# Mutating a nanobody against a PqqD family protein

The target is a PqqD family protein from Actinomycetes.

Target sequence: MTIEQAPVRTVYALEPDVRIRPLPEWAGALVYTPHSPDLHYLNTTAWTVLELCPGRTRDELAEAFVEFVGDTGVEPEQARELLADTVATLRKQHIIAETG

Starting nanobody, numbered sequentially rather than by an antibody scheme: QVQLVESGGGLVQAGGSLRLSCAASGRTSSTIILGWFRQAPGKERDIVAAIMVPTGSTYYADSVKGRFTISRDNAKNTVYLQMNSLKPEDTAVYYCNAKTMSRDLDIAEDSWGQGTQVTVSS

A model of the two together, with the target as the first chain:
């Protein structure tokens, strides 16, 4: 019998009870965070990052974002810096958290 | 940029079905939304349905929920609109739309197809 312990995965997830209203005509979203009560507008970058976040580790999210924007001509390091800033903002706003 | 080619429009009786197709080519990896809009005579162009490409999540206008289904073939970069239970008020030119991240990564840029006519007779 082969038993393998699953590694602990720390992944991004939405904070509890966060509500998202996509605004697809403007490639963005409105997000309501009821537990720190506020309404946030997410521009295209923030919404893209939010869409890629759930279920991904930090490294998986970075890889996905860099690949996603790869045909724009942006350097991978510039994309990683923007991603890090965007994730920090989404966390400060209580939209996403790491869980695991 | 993204090039979009629509097909599948036509004349159909009320209660009938049509399937629209839109093939996307060119700069496709940074596309965040693929969708369908329509413009009826004398009206503004309105969103019908969209797919948020990173997750596959879908959006539908209230007027088409339960009757229309948007889907995507990732391998072919093709989006479909299955339109069932068609009504005369669905008569419009249907446009495929792609929203692709700008080079500055701050906004999306729109690309539009040429449109395909759907006419639903009573």
């Amino acid at each position: 019998m082969t038993i393998e312990q699953a590694p602990v995965r720390t992944v991004y997830a939405l904070e509890p009870d966060v509500r998202i209203r996509p605004l697809p005509e403007w490639a963005g979203a409105l997000v309501y965070t009821p537990h720190s009560p506020d309404l946030h507008y997410l521009n295209t970058t923030a919404w893209t990052v939010l869409e890629l976040c759930p279920g991904r580790t930090r490294d998986e999210l970075a890889e996905a974002f860099v690949e996603f924007v790869g045909d724009t001509g942006v350097e991978p390091e510039q994309a990683r810096e923007l991603l890090a800033d965007t994730v920090a903002t989404l966390r400060k706003q209580h939209i996403i958290a790491e869980t695991g | 940029q993204v090039q979009l080619v629509e097909s599948g429009g036509g004349l159909v009786q009320a209660g009938g079905s049509l399937r629209l197709s839109c093939a996307a080519s060119g700069r496709t990896s940074s596309t965040i939304i693929l969708g369908w809009f329509r413009q009826a005579p004398g009206k503004e162009r309105d969103i019908v349905a969209a797919i948020m490409v990173p997750t596959g999540s879908t959006y539908y206008a209230d007027s088409v929920k339960g009757r229309f289904t948007i889907s995507r073939d990732n391998a072919k970069n093709t989006v479909y609109l299955q339109m069932n239970s068609l009504k005369p008020e669905d008569t419009a030119v249907y446009y495929c739309n792609a929203k692709t991240m700008s080079r500055d990564l701050d906004i999306a840029e729109d690309s539009w197809g040429q449109g395909t006519q759907v006419t639903v007779s009573s």

All structures and binding outcomes here are computed predictions, not measurements.

## Step 1: M52Y, M101L and D104Y

With M52Y, M101L and D104Y, predicted affinity falls, so the starting design remains the template. There, binder M52 rests on target W47 and E51, binder M101 covers target T44, T45, T48 and F68, and binder D104 has no stable partner. The mutant cannot be placed reliably, and no single mutation can be blamed.

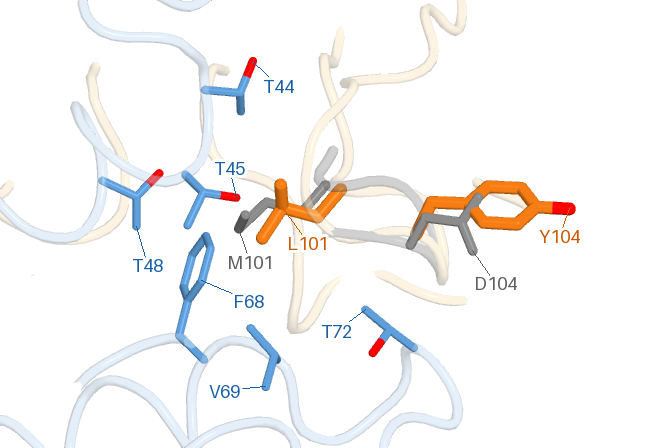
M101L and D104Y, with old side chains gray and new ones orange, beside target T44, T45, T48 and F68 in blue. These views use one predicted model apiece and draw its polar contacts as dashes; the text counts only contacts that most of the models share.

## Step 2: I33L, M52N and R103Q

Combining I33L, M52N and R103Q is expected to hurt binding. Binder positions 33 and 103 keep their partners, but N52 only grazes target W47 and E51, and binder P54 and T55 lose their packing and hydrogen bond to E51, respectively. That makes the short, polar asparagine a suspect, though it is not isolated.

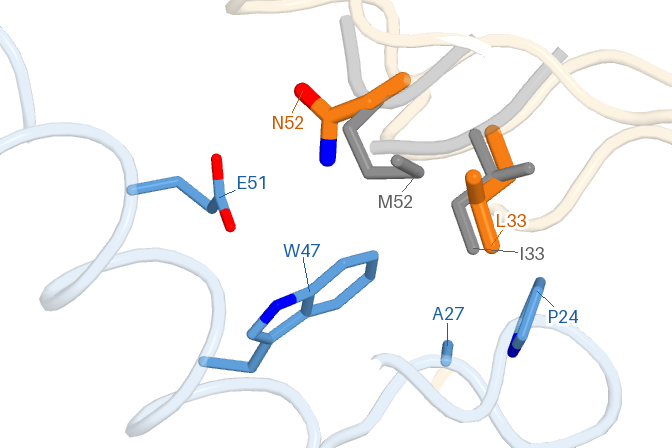
I33L and M52N with target P24, A27, W47 and E51.

## Step 3: S30F, S57Y and D106H

S30F, S57Y and D106H together are predicted to diminish binding sharply. No dependable complex emerges. Of the replaced binder residues, only S30 is firmly engaged, hydrogen bonding to target D71 and the F68 backbone. Phenylalanine lacks serine's hydroxyl and may be too bulky for that close approach.

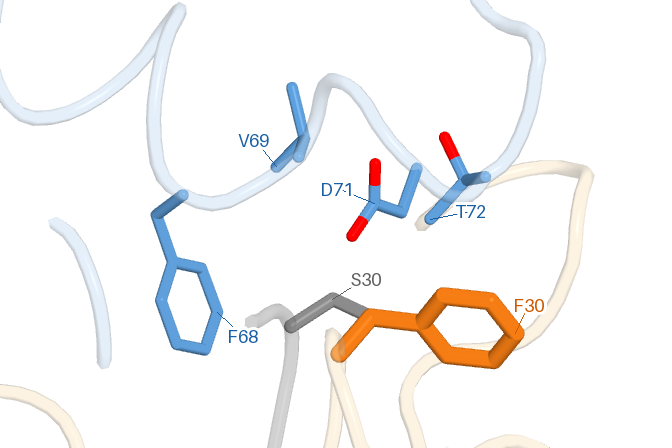
S30F beside target F68, V69, D71 and T72.

## Step 4: A50M

A50M leaves predicted affinity about level and is not kept. Methionine reaches target P24, which alanine only brushes, while binder R27 loses its hydrogen bond to the backbone of target D71. Added contact need not bring a net gain.

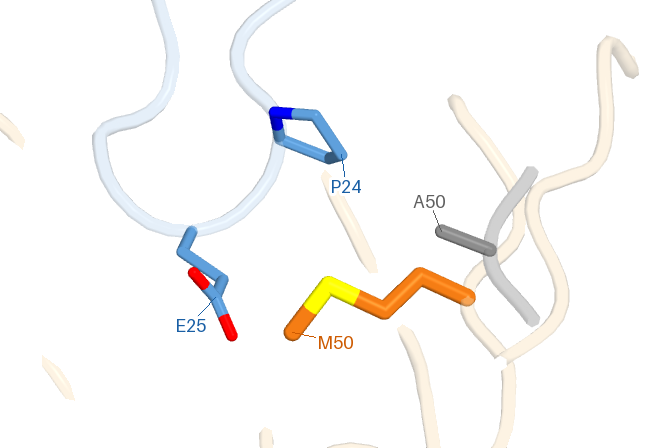
A50M near target P24 and E25.

## Step 5: A108L

Predicted affinity falls steeply with A108L. The binder's alanine sits just at the edge of target A27 and T44, and the leucine version finds no convincing binding mode. There may be little room here, or the larger side chain may disturb CDR3.

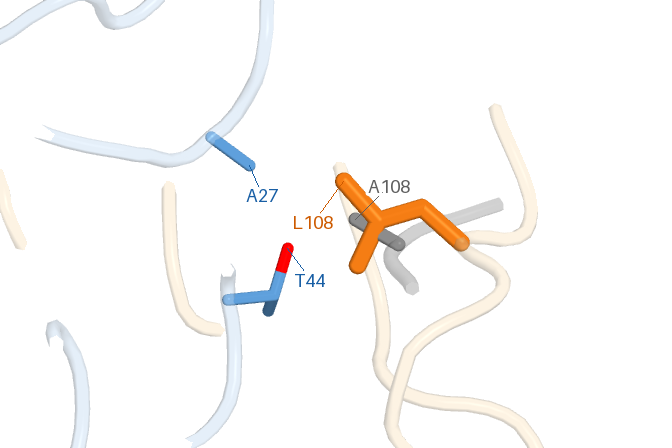
A108L with target A27 and T44.

## Step 6: Y59N

Y59N is expected to make little difference, and the template stands. Asparagine lies against target P24 just as tyrosine does, so this contact apparently does not need an aromatic ring.

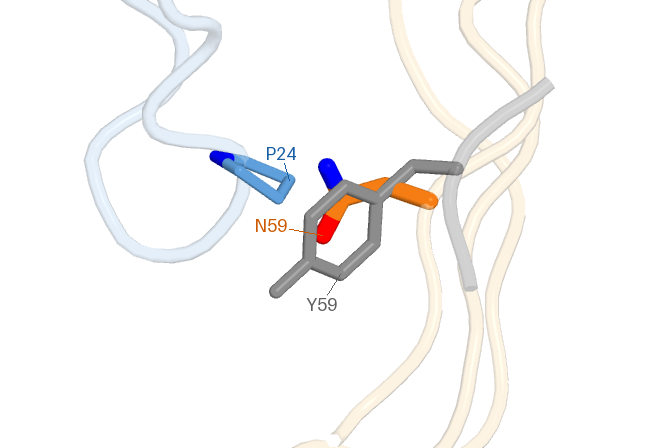
Y59N next to target P24.

## Step 7: Y59V

Y59V is predicted to diminish binding. Valine contacts target P22 instead of P24, which binder K99 picks up. In CDR1, T28 and S29 lose backbone hydrogen bonds to target D71, and S30 loses its bond to target F68. Since asparagine is tolerated, lost size is an unlikely cause; valine's branched shape may shift how the nanobody sits.

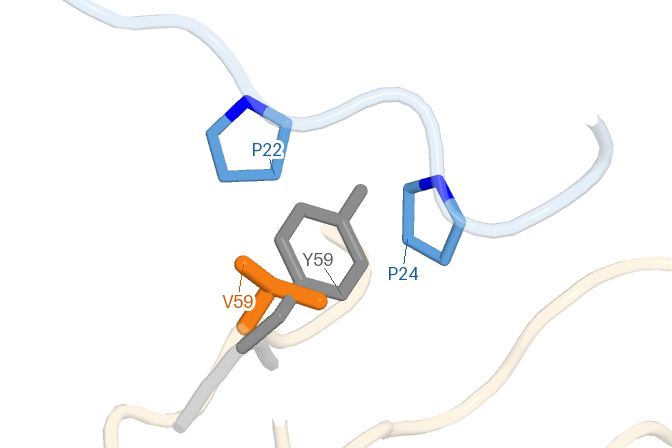
Y59V with target P22 and P24.

## Step 8: S29N, S30L and K99Y

The trio S29N, S30L and K99Y is expected to hurt badly. In the template, both serines hydrogen bond to target D71, and binder K99 bonds to the backbone of target E25. The mutant has no trustworthy pose, perhaps because two polar anchors change at once.

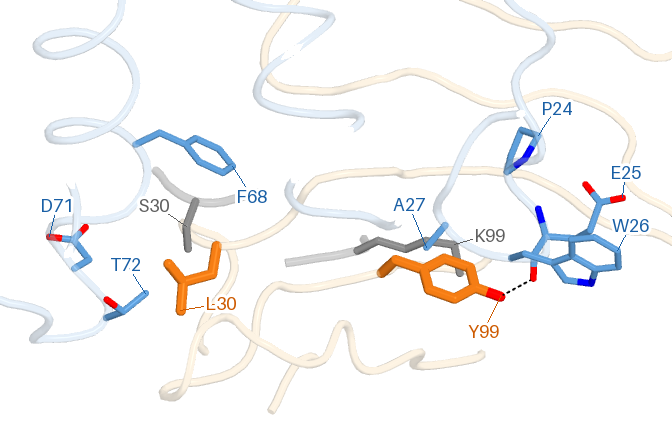
S30L and K99Y with target residues including E25, A27, F68 and D71.

## Step 9: D106H

On its own, D106H barely moves predicted affinity and is not adopted. Both side chains skim target T44 and T45, although a faint touch on target N43 and binder R27's bond to the target D71 backbone disappear. This points to S30F or S57Y as the likelier trouble in step 3.

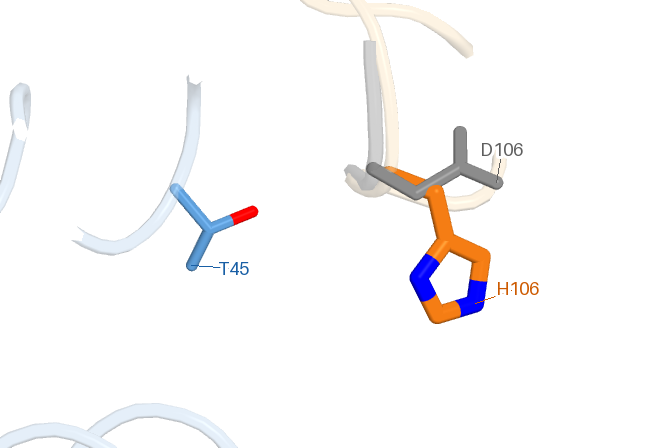
D106H beside target T45.

## Step 10: P54I

Predicted affinity rises sharply with P54I, and this design becomes the template. Isoleucine keeps proline's contacts with target E51, L52 and F68 and adds T48. Its longer, branched hydrocarbon probably fills this largely nonpolar patch between helices more completely.

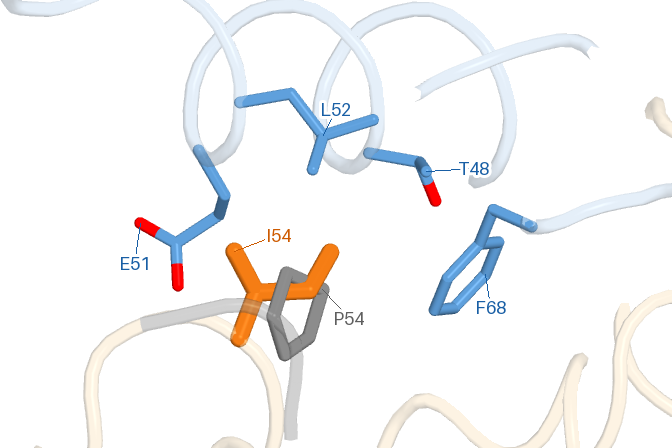
P54I among target T48, E51, L52 and F68.

## Step 11: I54W, K99Y and I107L

With I54W, K99Y and I107L, predicted affinity falls a long way. Tryptophan holds target L52 and F68 but gives up T48 and E51. CDR1 loses backbone bonds to target D71 and F68, and binder L105 leaves target T72, although tyrosine adds contacts around target E25. An oversized ring at 54 could be prying the surfaces apart, but the other mutations may contribute.

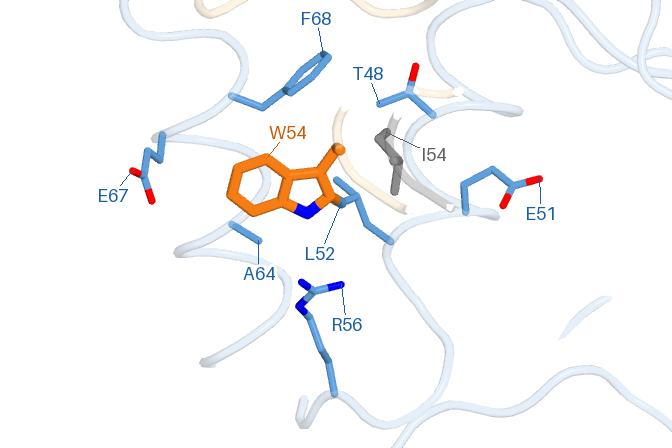
I54W with target residues including T48, E51, L52 and F68.

## Step 12: T28E

T28E is expected neither to help nor to hurt, so the template keeps threonine. Binder position 28 loses its backbone hydrogen bond to target D71, and binder R27 loses its bond to that residue's backbone. These particular bonds seem dispensable.

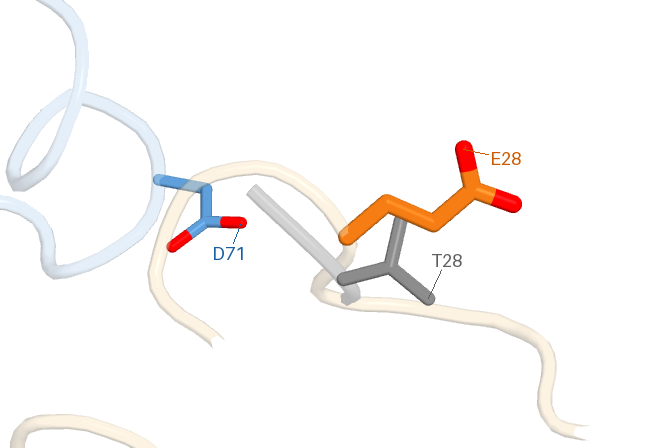
T28E near target D71.

## Step 13: K99L

K99L is predicted to diminish binding greatly. The template's lysine lies along target E25, whereas leucine makes only glancing contact with target P24. A long, positively charged side chain plausibly suits this acidic loop better than a shorter, greasy one.

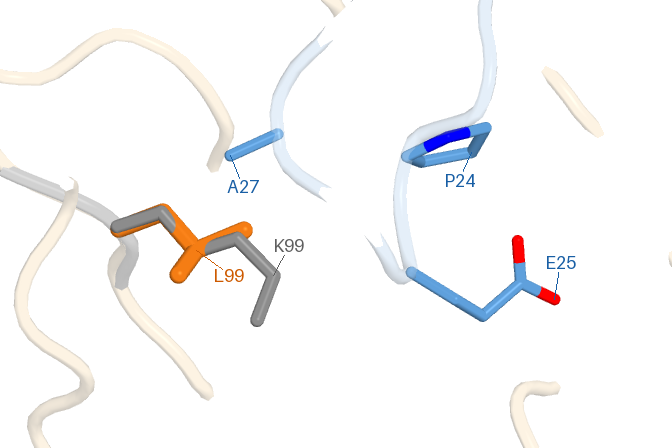
K99L with target P24, E25 and A27.

## Step 14: I107L

Predicted affinity holds steady with I107L, which is not carried forward. Either isomer hardly reaches target T44. The loss in step 11 therefore more likely comes from I54W, K99Y or both.

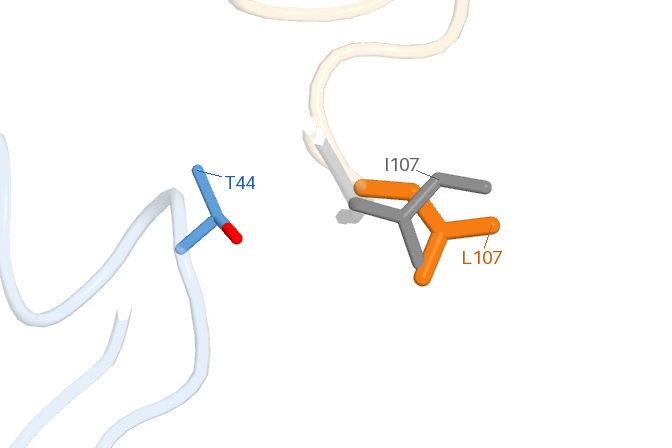
I107L beside target T44.

## Step 15: I54S

I54S is expected to hurt severely. Serine loses target T48 and F68 and scarcely meets E51 and L52. Binder S30 also loses its backbone bond to target F68, and binder M101 leaves target T44. New contacts from binder M52, K99 and R103 do not compensate, supporting the idea that position 54 needs well-fitted hydrophobic bulk.

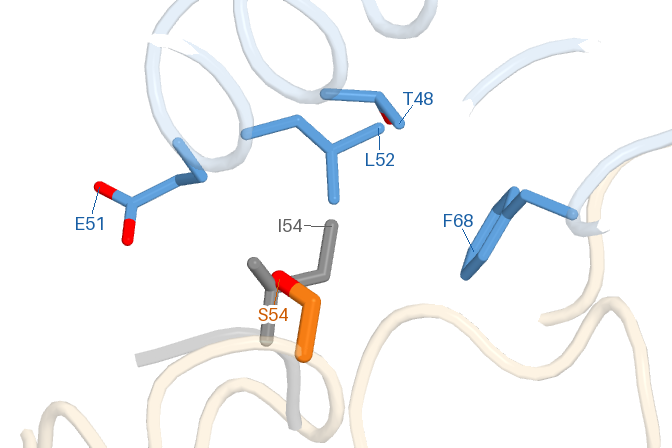
I54S among target T48, E51, L52 and F68.

## Step 16: M52V

M52V makes predicted affinity fall. In this template, methionine spans target P22 and W47, while valine retains only W47. It is probably too short to bridge the two rings.

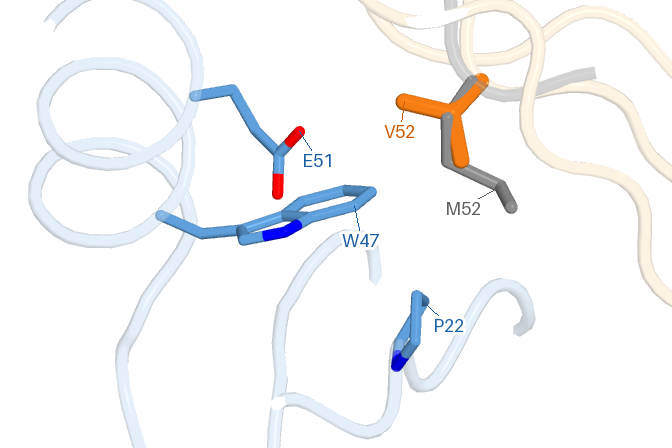
M52V with target P22, W47 and E51.

## Step 17: M52I, R103P and I107F

Together, M52I, R103P and I107F leave predicted binding essentially unchanged, and the template stays. Unlike valine, isoleucine reaches both target P22 and W47, while binder positions 103 and 107 remain peripheral. Binder I47 and M101 lose packing on target P24 and F68, respectively, and binder T55 loses its hydrogen bond to target E51, with no evident net cost.

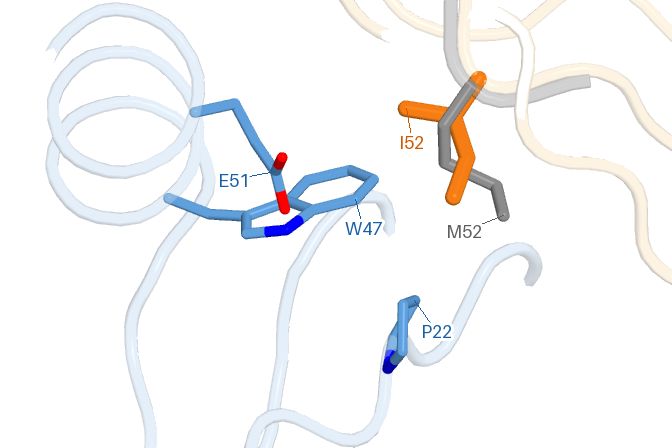
M52I with target P22, W47 and E51.

## Step 18: T28G, I33V and T55I

T28G, I33V and T55I are jointly predicted to boost binding, and all three enter the template. Glycine gives up a backbone bond to target D71, valine keeps target P24 and W47 but not A27, and isoleucine lies on target E51 without threonine's hydrogen bond. Meanwhile binder M52 gains target P24, and binder S29 settles against target D71, trading a bond to its side chain for one to its backbone. The contacts do not clearly explain the gain, and no single mutation can take credit.

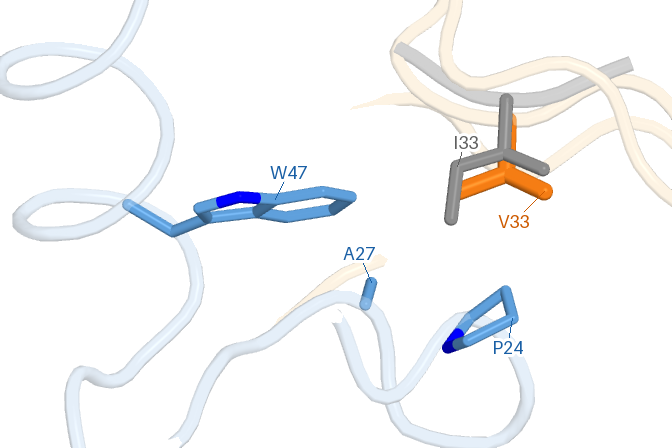
I33V with target P24, A27 and W47.

## The resulting design

The best design overall comes from step 18. It carries T28G, I33V, P54I and T55I, and its predicted affinity is far above that of the start, with a confidently modelled interface.

Final sequence: QVQLVESGGGLVQAGGSLRLSCAASGRGSSTIVLGWFRQAPGKERDIVAAIMVIIGSTYYADSVKGRFTISRDNAKNTVYLQMNSLKPEDTAVYYCNAKTMSRDLDIAEDSWGQGTQVTVSS

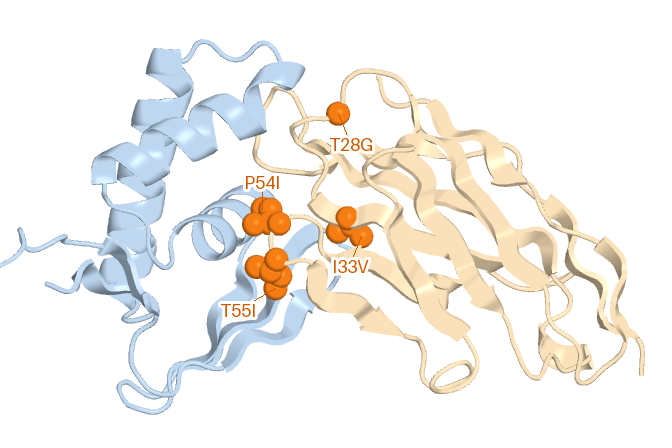
The whole final complex, with the target pale blue, the binder pale orange and side chains that differ from the start as orange spheres.

## What this target wants from a binder

The predictions most clearly favor a medium-sized hydrophobic side chain at binder position 54, against target T48, E51, L52 and F68. Isoleucine does far better than proline or serine, and tryptophan fares poorly in the one combination tried. At binder 52, they favor enough nonpolar reach to span target P22 and W47, which methionine and apparently isoleucine supply. At binder 99, beside target E25, lysine is strongly preferred to leucine.

Binder S29 and S30 hydrogen bond to target F68 and D71, and the models favor leaving them small and polar, although larger residues appear only in combinations. Binder M101 and L105 cover the surface from target T44 and T45 across to V69 and V74, while framework F37 and I47 rest on target E25. These contacts persist in the final design, but none is tested alone.

Binder positions 28, 50, 106 and 107 accept the single mutations tried with little predicted change. The substitutions to avoid, on these predictions, are serine at 54, leucine at 99, valine at 52 or 59, and leucine at 108, where even a lightly engaged alanine seems to need to stay small.